Biochemist: The target is a glutaredoxin domain-containing protein from Acytosteliales.

Target sequence: MSNNNNNNINRPILQERSKHAVDLTNNYFPEVINEVEQNIKEHDVVVVGMAYNPFVKNIRKELTDAGVPFKYLEYGSYFSAWDKRLAIKMWSGYPTFPQVFKSGELLGGYDVASASIKDGSFKNSTPESSSK

Starting minibinder: SKLKIKLRRQKIALKMMKKDLKKDSDDYKEIKLILKILEVMLERLNKGESEKDVLKEEIDYIESLKDDSDLIKDFRKFLKDELKEAEESEENQ

Here is the predicted structure of the unmutated complex.
């Protein structure tokens, strides 16, 4: 079977699911997903993470040091809220934290976001200066 | 063995995080300590020791440590919550 054309990768994405499977997914912590989606609309940069994760701590520090405004959303720790974090991974398709969003797009995790800060891709969103 | 499932899940997540950390960092040292405790707990549970006994003894061990970092405090809270659950299950029998 060929690649899923949406993302040009060899790993297929399952398309055929029963109504029950779809309904279960749609009802799995919808309030958490709605919260993330609302914040992505309201803030240019959003970091979704969990407590005590060193890469979450590091990207938050790097964004702060670079003067990039961001919203941080935290969902539990290694010992709590595993289910909420699972819901987020199911929704985004990204398997780890942090999950860093810029202008509503999931960029990736720590390595991608850190590189984007260094190369100026975050634009340092100011009204008077538009760097793309 | 709902407890065993939770401990195995935590062990997997913490082992993956540890791989990417510098060995001399505080985060690495704290995660390594928790992993050792999880491994001991799983071994004891696999040998048939009581969940209540294993939880009580590991909570006592953690409370005897001077290292009271936020991560260790959160792990301790998890163990105490599990002990309360184990005690409530026993009372309902």
């Amino acid at each position: 079977m060929s690649n899923n054309n949406n993302n040009n990768i060899n790993r297929p994405i399952l398309q055929e699911r029963s109504k029950h499977a779809v309904d279960l997914t749609n009802n799995y912590f919808p309030e958490v997903i709605n919260e993330v989606e609302q914040n992505i609309k309201e803030h240019d940069v959003v970091v979704v993470g969990m407590a005590y994760n060193p890469f979450v701590k590091n990207i938050r520090k790097e964004l702060t040091d670079a003067g990039v405004p961001f919203k941080y959303l935290e969902y539990g720790s290694y010992f709590s809220a595993w289910d909420k974090r699972l819901a987020i991974k199911m929704w985004s398709g990204y398997p780890t934290f942090p999950q860093v969003f810029k202008s509503g797009e999931l960029l990736g995790g720590y390595d991608v976001a850190s590189a984007s800060i260094k190369d100026g891709s975050f634009k340092n969103s100011t009204p008077e200066s538009s760097s793309k | 063995s709902k407890l065993k499932i939770k401990l195995r899940r935590q062990k997997i997540a913490l082992k993956m995080m540890k791989k990417d950390l510098k060995k001399d960092s505080d985060d690495y040292k704290e995660i390594k300590l928790i992993l050792k405790i999880l491994e001991v707990m799983l071994e004891r549970l696999n040998k048939g020791e009581s969940e209540k006994d294993v939880l009580k003894e590991e909570i006592d061990y953690i409370e005897s440590l001077k290292d009271d970092s936020d991560l260790i405090k959160d792990f301790r809270k998890f163990l105490k919550d599990e002990l309360k659950e184990a005690e409530e299950s026993e009372e309902n029998q």

Structural biologist: All the structures and changes in binding here come from computation, not measurement.

Biochemist: What happens when the starting binder, our template, takes p.Arg9Glu/p.Asp70Glu/p.Leu71Glu/p.Asp74Tyr?

Structural biologist: The predicted effect is strongly negative. In the template, Arg9 on helix 1 lies against target Trp82, while Asp70, Leu71 and Asp74 on helix 4 gather around target Tyr52, the last two also reaching target Phe79. The mutant cannot be placed reliably. Three glutamates facing aromatic rings may be costly, but no mutation is isolated.

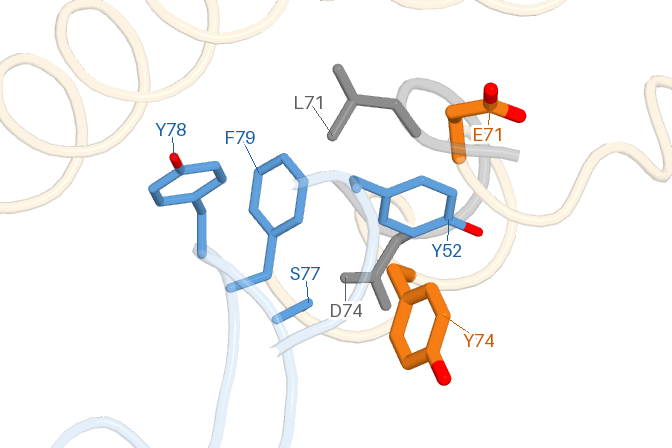
Binder p.Leu71Glu/p.Asp74Tyr near target Tyr52, Ser77, Tyr78 and Phe79, with old side chains gray, new ones orange and target residues blue. In every panel, a dashed line is a polar contact in that particular model; the discussion ignores those that don't recur across predictions.

Biochemist: And p.Leu71Val/p.Asp74Asn?

Structural biologist: It scores far below the template. Both original residues touch target Tyr52 and Phe79, and Asp74 hydrogen-bonds to target Ser77. Valine shortens the hydrophobic reach and asparagine removes a charge. Either could matter, and the mutant's position is too uncertain to tell.

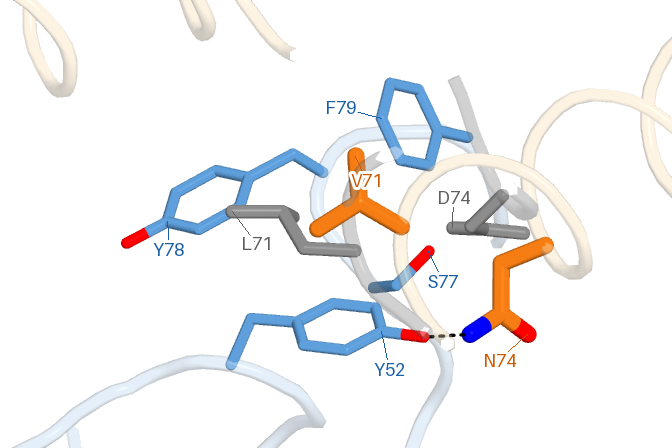
Binder p.Leu71Val/p.Asp74Asn beside target Tyr52, Ser77, Tyr78 and Phe79.

Biochemist: What about p.Met17Phe, in helix 1?

Structural biologist: That is predicted to be highly deleterious. Methionine rests on target Pro54 and Phe55, whereas phenylalanine meets target Asn53, Pro54 and Tyr78. It still finds partners, so perhaps a bulky, rigid ring simply fits this spot poorly.

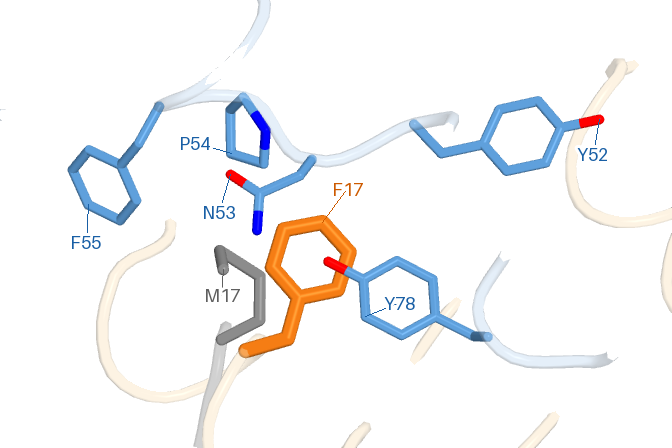
Binder p.Met17Phe among target Tyr52, Asn53, Pro54, Phe55 and Tyr78.

Biochemist: How does p.Arg9Ser fare?

Structural biologist: It falls far below the template. Arginine lies against target Trp82, while serine holds no lasting contact. A long, positively charged side chain suits the electron-rich face of tryptophan, and serine probably cannot reach it.

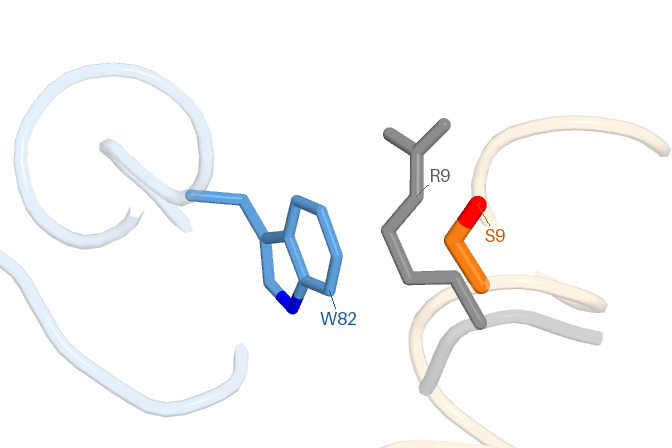
Binder p.Arg9Ser with target Trp82.

Biochemist: And p.Leu21Trp, in the loop after helix 1?

Structural biologist: The predicted effect is large and negative. Both side chains touch target Pro54, but the salt bridge from binder Asp27 to target Lys57 disappears. The larger ring may disturb how this end of the binder sits.

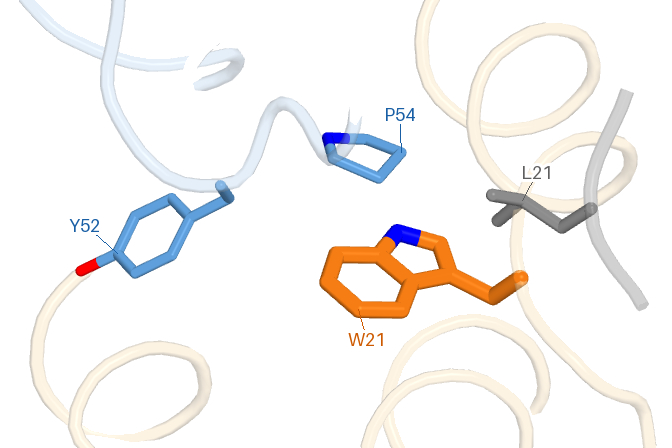
Binder p.Leu21Trp near target Tyr52 and Pro54.

Biochemist: What does p.Asp20Val do?

Structural biologist: It is predicted to be beneficial and becomes the template. This helix 1 position leans on target Phe55 before and after. The partner is unchanged, so the gain plausibly comes from offering that nonpolar ring a hydrocarbon surface instead of a carboxylate, which prefers water.

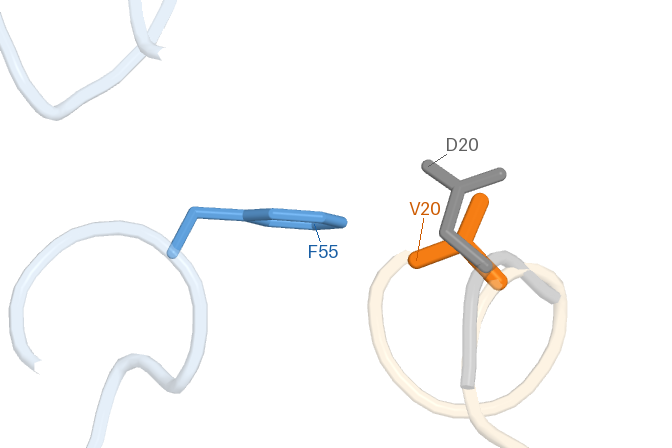
Binder p.Asp20Val beside target Phe55.

Biochemist: With Val20 in place, what about p.Ala13Val/p.Leu21Ala?

Structural biologist: The pair scores well below the template, with no dependable binding position. Originally, Ala13 in helix 1 grazes target Tyr78 and Leu21 covers target Pro54. Branched valine could crowd the former, or alanine could uncover the latter.

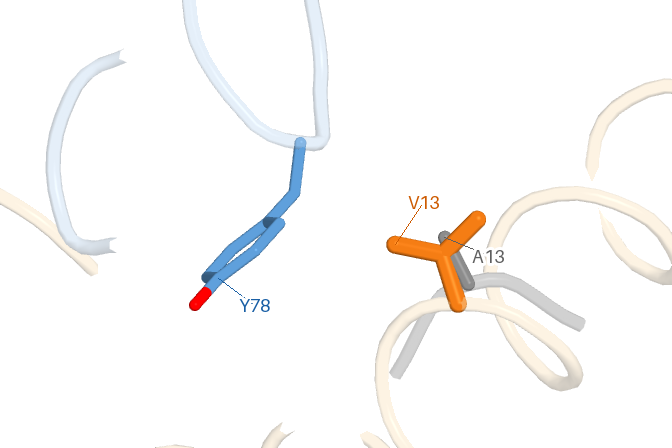
Binder p.Ala13Val near target Tyr78.

Biochemist: And p.Gln10Met/p.Met17Gly/p.Asp70Met/p.Phe78Trp?

Structural biologist: Together they are predicted to be strongly deleterious. Binder positions 10 and 78 stay against target Phe79, but Gly17 gives up target Pro54 and Phe55 and only brushes target Tyr78. Met70 meets target Tyr52 through a backbone hydrogen bond. Binder Asp74 switches its hydrogen bond from target Ser77 to Tyr52, and binder Val20 gains target Pro54 as binder Asp27 loses it. Glycine's missing side chain is one suspect among four.

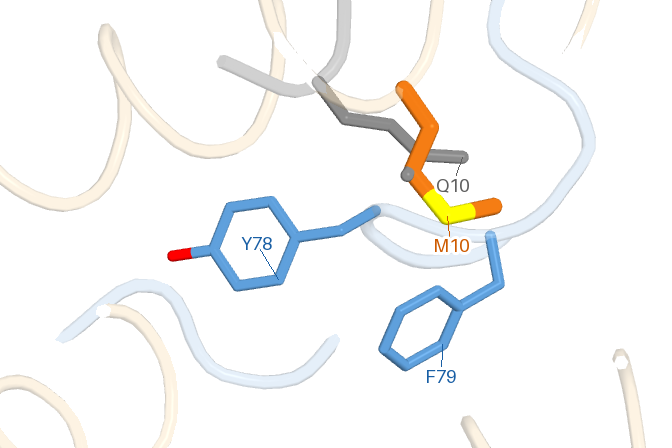
Binder p.Gln10Met beside target Tyr78 and Phe79.

Biochemist: What comes of p.Asp70Phe/p.Phe75Trp, both in helix 4?

Structural biologist: The predicted effect is sharply negative. Phe70 makes only glancing contact with target Tyr52, where aspartate sat closely, and Trp75 retains target Phe79. Binder Met17 gains target Tyr78, while binder Asp27 leaves target Pro54. Those distant changes suggest that the extra bulk shifts the binder.

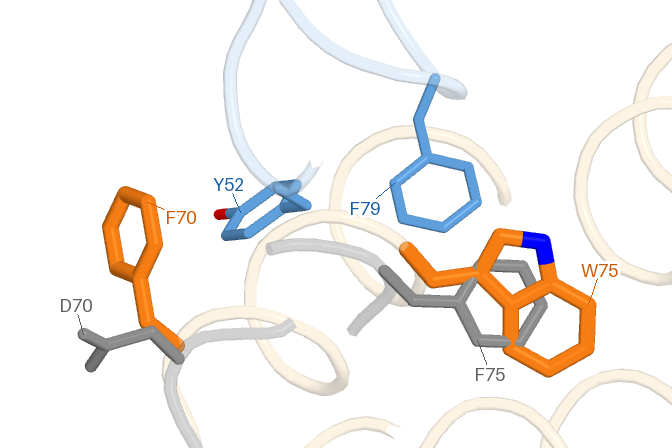
Binder p.Asp70Phe/p.Phe75Trp with target Tyr52 and Phe79.

Biochemist: What about p.Arg9Glu alone?

Structural biologist: It scores far below the template. Glutamate hardly reaches target Trp82, against which arginine rests. As with serine, losing the long cationic side chain seems costly, and target Asp83, next to the tryptophan, may also repel an acid.

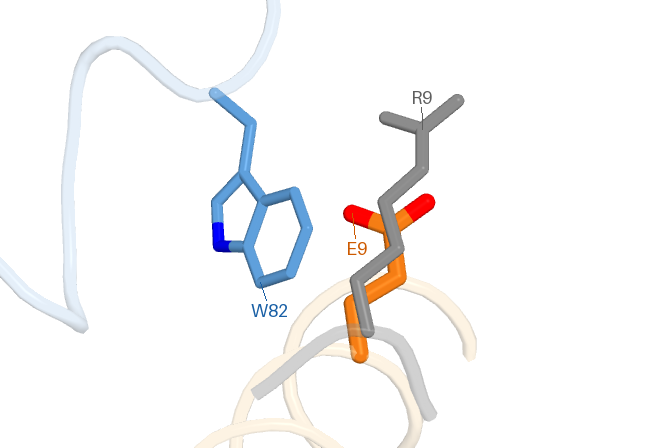
Binder p.Arg9Glu with target Trp82.

Biochemist: And p.Gln10Glu/p.Leu14Ile/p.Leu71Gln/p.Phe78Gln?

Structural biologist: That mutant is predicted to be very deleterious, and its placement is unreliable. In the template, Gln10 and Phe78 touch target Phe79, Leu14 touches target Tyr78, and Leu71 touches both plus target Tyr52. Making this surroundings more polar probably suits the rings badly, though the mutations cannot be separated.

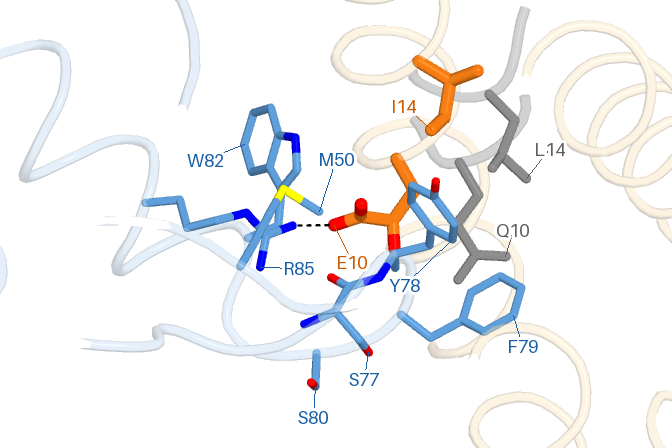
Binder p.Gln10Glu/p.Leu14Ile near target residues including Tyr78, Phe79 and Trp82.

Biochemist: How about p.Gln10Ser?

Structural biologist: It is predicted to be neutral, so the template stays. Serine keeps glutamine's contact with target Phe79 and adds a hydrogen bond to the backbone of target Tyr78. Binder Lys6, Arg9 and Leu14 also gain contacts with target Trp82, Asp83 and Phe79 respectively, the middle one a salt bridge. The contacts do not explain why this brings no net gain.

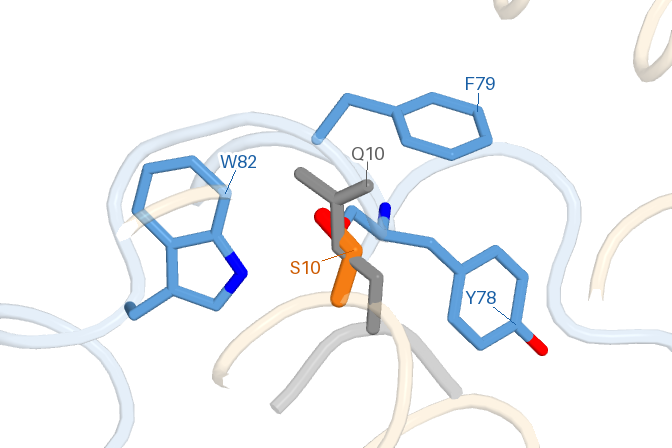
Binder p.Gln10Ser with target Tyr78, Phe79 and Trp82.

Biochemist: And p.Lys6Asn?

Structural biologist: It scores level with the template and is not kept. Neither side chain at this helix 1 position stays in touch with the target, which fits the lack of effect.

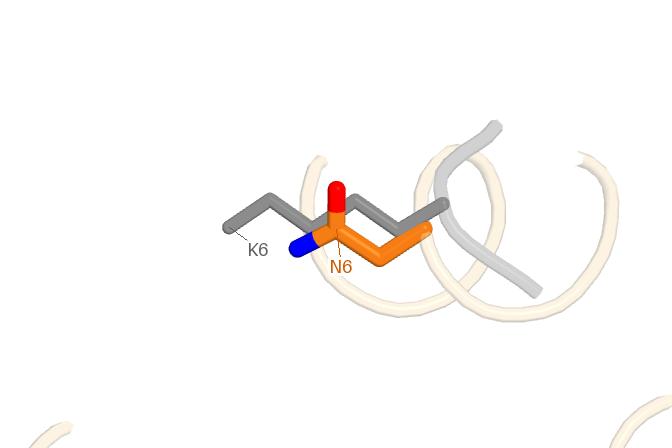
Binder p.Lys6Asn, with no target residue close enough to draw.

Biochemist: What happens with p.Arg9Ala/p.Ala13Tyr/p.Ile34Met/p.Leu71Met?

Structural biologist: The predicted effect is heavily negative. Ala9 nearly loses target Trp82, although Tyr13 now reaches it and target Tyr78. Met34, in helix 2, keeps isoleucine's contact with target Phe79, but Met71 lets go of target Tyr78 and Phe79, retaining Tyr52. Binder Met17 also moves from target Phe55 to Tyr78. Losing Arg9 could suffice, judging by the single mutants, but the others may contribute.

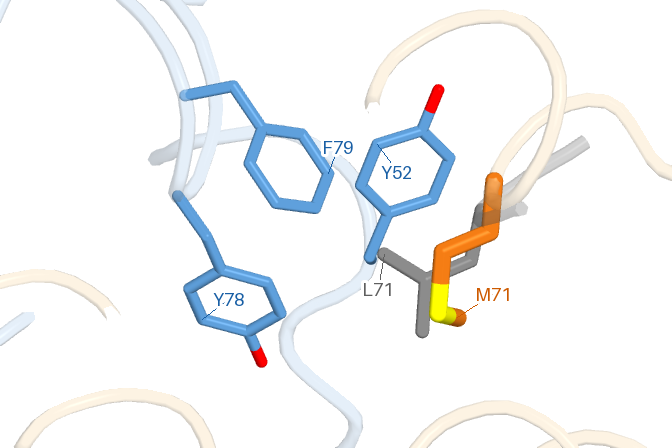
Binder p.Leu71Met among target Tyr52, Tyr78 and Phe79.

Biochemist: And p.Gln10Arg/p.Leu14Ser?

Structural biologist: It lands far below the template, without a trustworthy model of the complex. Serine removes the hydrophobic side chain that meets target Tyr78, while arginine adds length and charge where glutamine meets target Phe79. Either might be responsible.

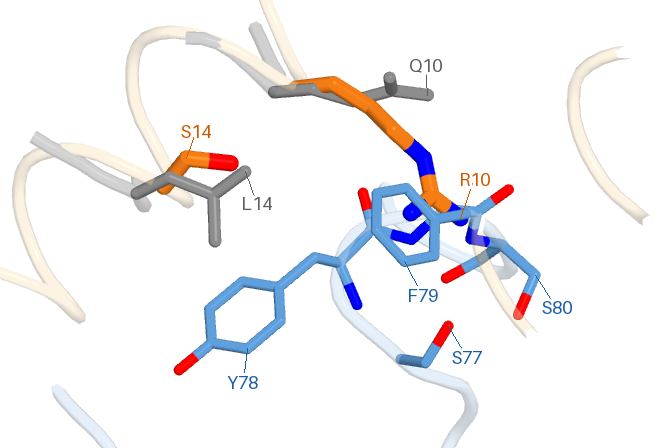
Binder p.Gln10Arg/p.Leu14Ser laid onto the template's pose, near target Ser77, Tyr78, Phe79 and Ser80.

Biochemist: What does p.Phe78Leu do in the binder's helix 4?

Structural biologist: It is predicted to be strongly deleterious. Leucine still touches target Phe79, so the contacts alone don't explain it. Phenylalanine's broad, flat ring may fit its partner better or support the binder's own helices.

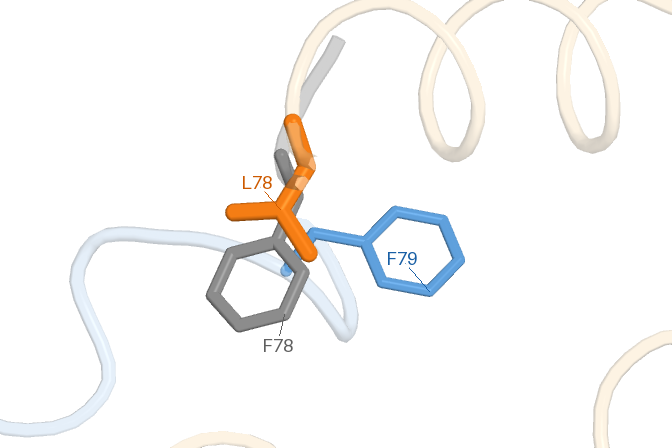
Binder p.Phe78Leu beside target Phe79.

Biochemist: And p.Val20Lys/p.Ile31Met?

Structural biologist: The predicted effect is positive, and both enter the template. Lys20 keeps valine's contact with target Phe55, presumably through its hydrocarbon stem. In helix 2, Ile31 has no persistent partner, whereas the longer, flexible Met31 reaches target Pro54 and Tyr78. That added packing is an appealing explanation, but neither mutation appears alone.

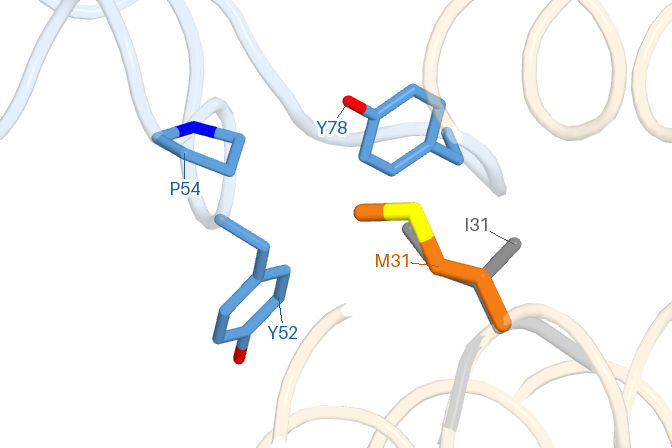
Binder p.Ile31Met near target Tyr52, Pro54 and Tyr78.

Biochemist: On that template, what about p.Phe75Asn?

Structural biologist: It scores below the template. Asparagine remains against target Phe79, but a small polar amide probably covers that ring less well than phenylalanine does.

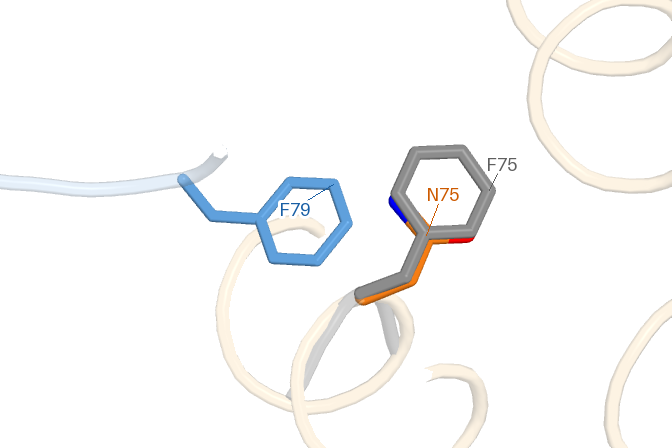
Binder p.Phe75Asn beside target Phe79.

Biochemist: And p.Lys6Asn/p.Gln10Ser/p.Met17Asp/p.Asp74Gly?

Structural biologist: This mutant is predicted to be beneficial, and all four mutations are kept. Asn6 now touches target Trp82, and Ser10 trades target Phe79 for a hydrogen bond to the backbone of target Tyr78. Asp17 leaves target Pro54 and Phe55 to hydrogen-bond with target Asn53 and Tyr78, also resting against that tyrosine. Gly74 loses the bond to target Ser77 and only skims target Tyr52 and Phe79. Binder Arg9 gains a salt bridge to target Asp83, and binder Leu21 picks up target Phe55.

Asn6 and Ser10 are each neutral on an earlier template, which points toward Asp17, Gly74 or the combination. A carboxylate suits the amide and hydroxyl donors beside position 17, though its share is unproven.

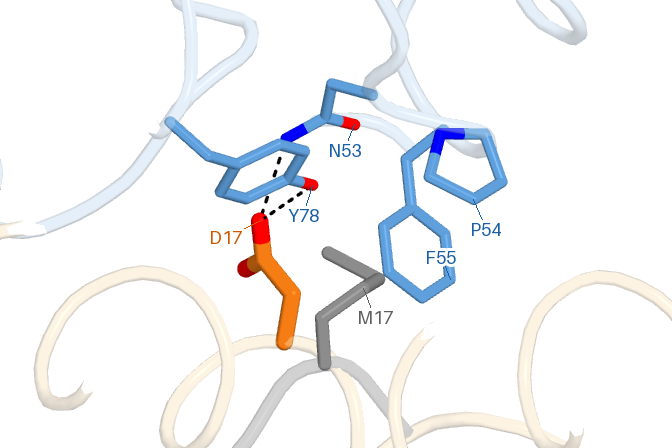
Binder p.Met17Asp among target Asn53, Pro54, Phe55 and Tyr78.

Biochemist: Which design comes out best overall?

Structural biologist: That last mutant, carrying p.Lys6Asn/p.Gln10Ser/p.Met17Asp/p.Asp20Lys/p.Ile31Met/p.Asp74Gly. It scores far above the starting binder, and its interface is predicted with confidence.

Final sequence: SKLKINLRRSKIALKMDKKKLKKDSDDYKEMKLILKILEVMLERLNKGESEKDVLKEEIDYIESLKDDSDLIKGFRKFLKDELKEAEESEENQ

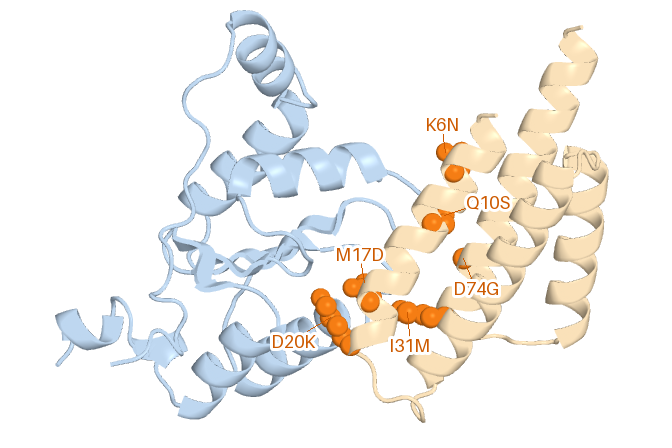
The final complex, with the target pale blue, the binder pale orange and side chains that differ from the start as orange spheres.

Biochemist: So what does this target want from a binder?

Structural biologist: The predictions favor well-fitted cover for its aromatic loop residues. Target Phe79 is surrounded by binder Ile34, Leu71, Phe75 and Phe78, with phenylalanine preferred at both 75 and 78. Binder Asp70 and Leu71 meet target Tyr52, and binder Ala13, Leu14 and Met31 meet target Tyr78. Around target Pro54 and Phe55, they favor leucine at binder position 21 and hydrocarbon surface at 20, from valine or from lysine paired with Met31.

Among polar residues, the clearest preference is binder Arg9, lying against target Trp82 and pairing with target Asp83. Binder Ser10 and Asp17 supply hydrogen bonds around target Tyr78 and Asn53, although their benefit appears only together with Asn6 and Gly74.

The predictions argue against short or acidic side chains at binder position 9, aspartate at 20, phenylalanine at 17, tryptophan at 21, and smaller replacements for the phenylalanines at 75 and 78. Changes to binder Leu14 and Leu71 also fare badly, though only ever in combination with other mutations.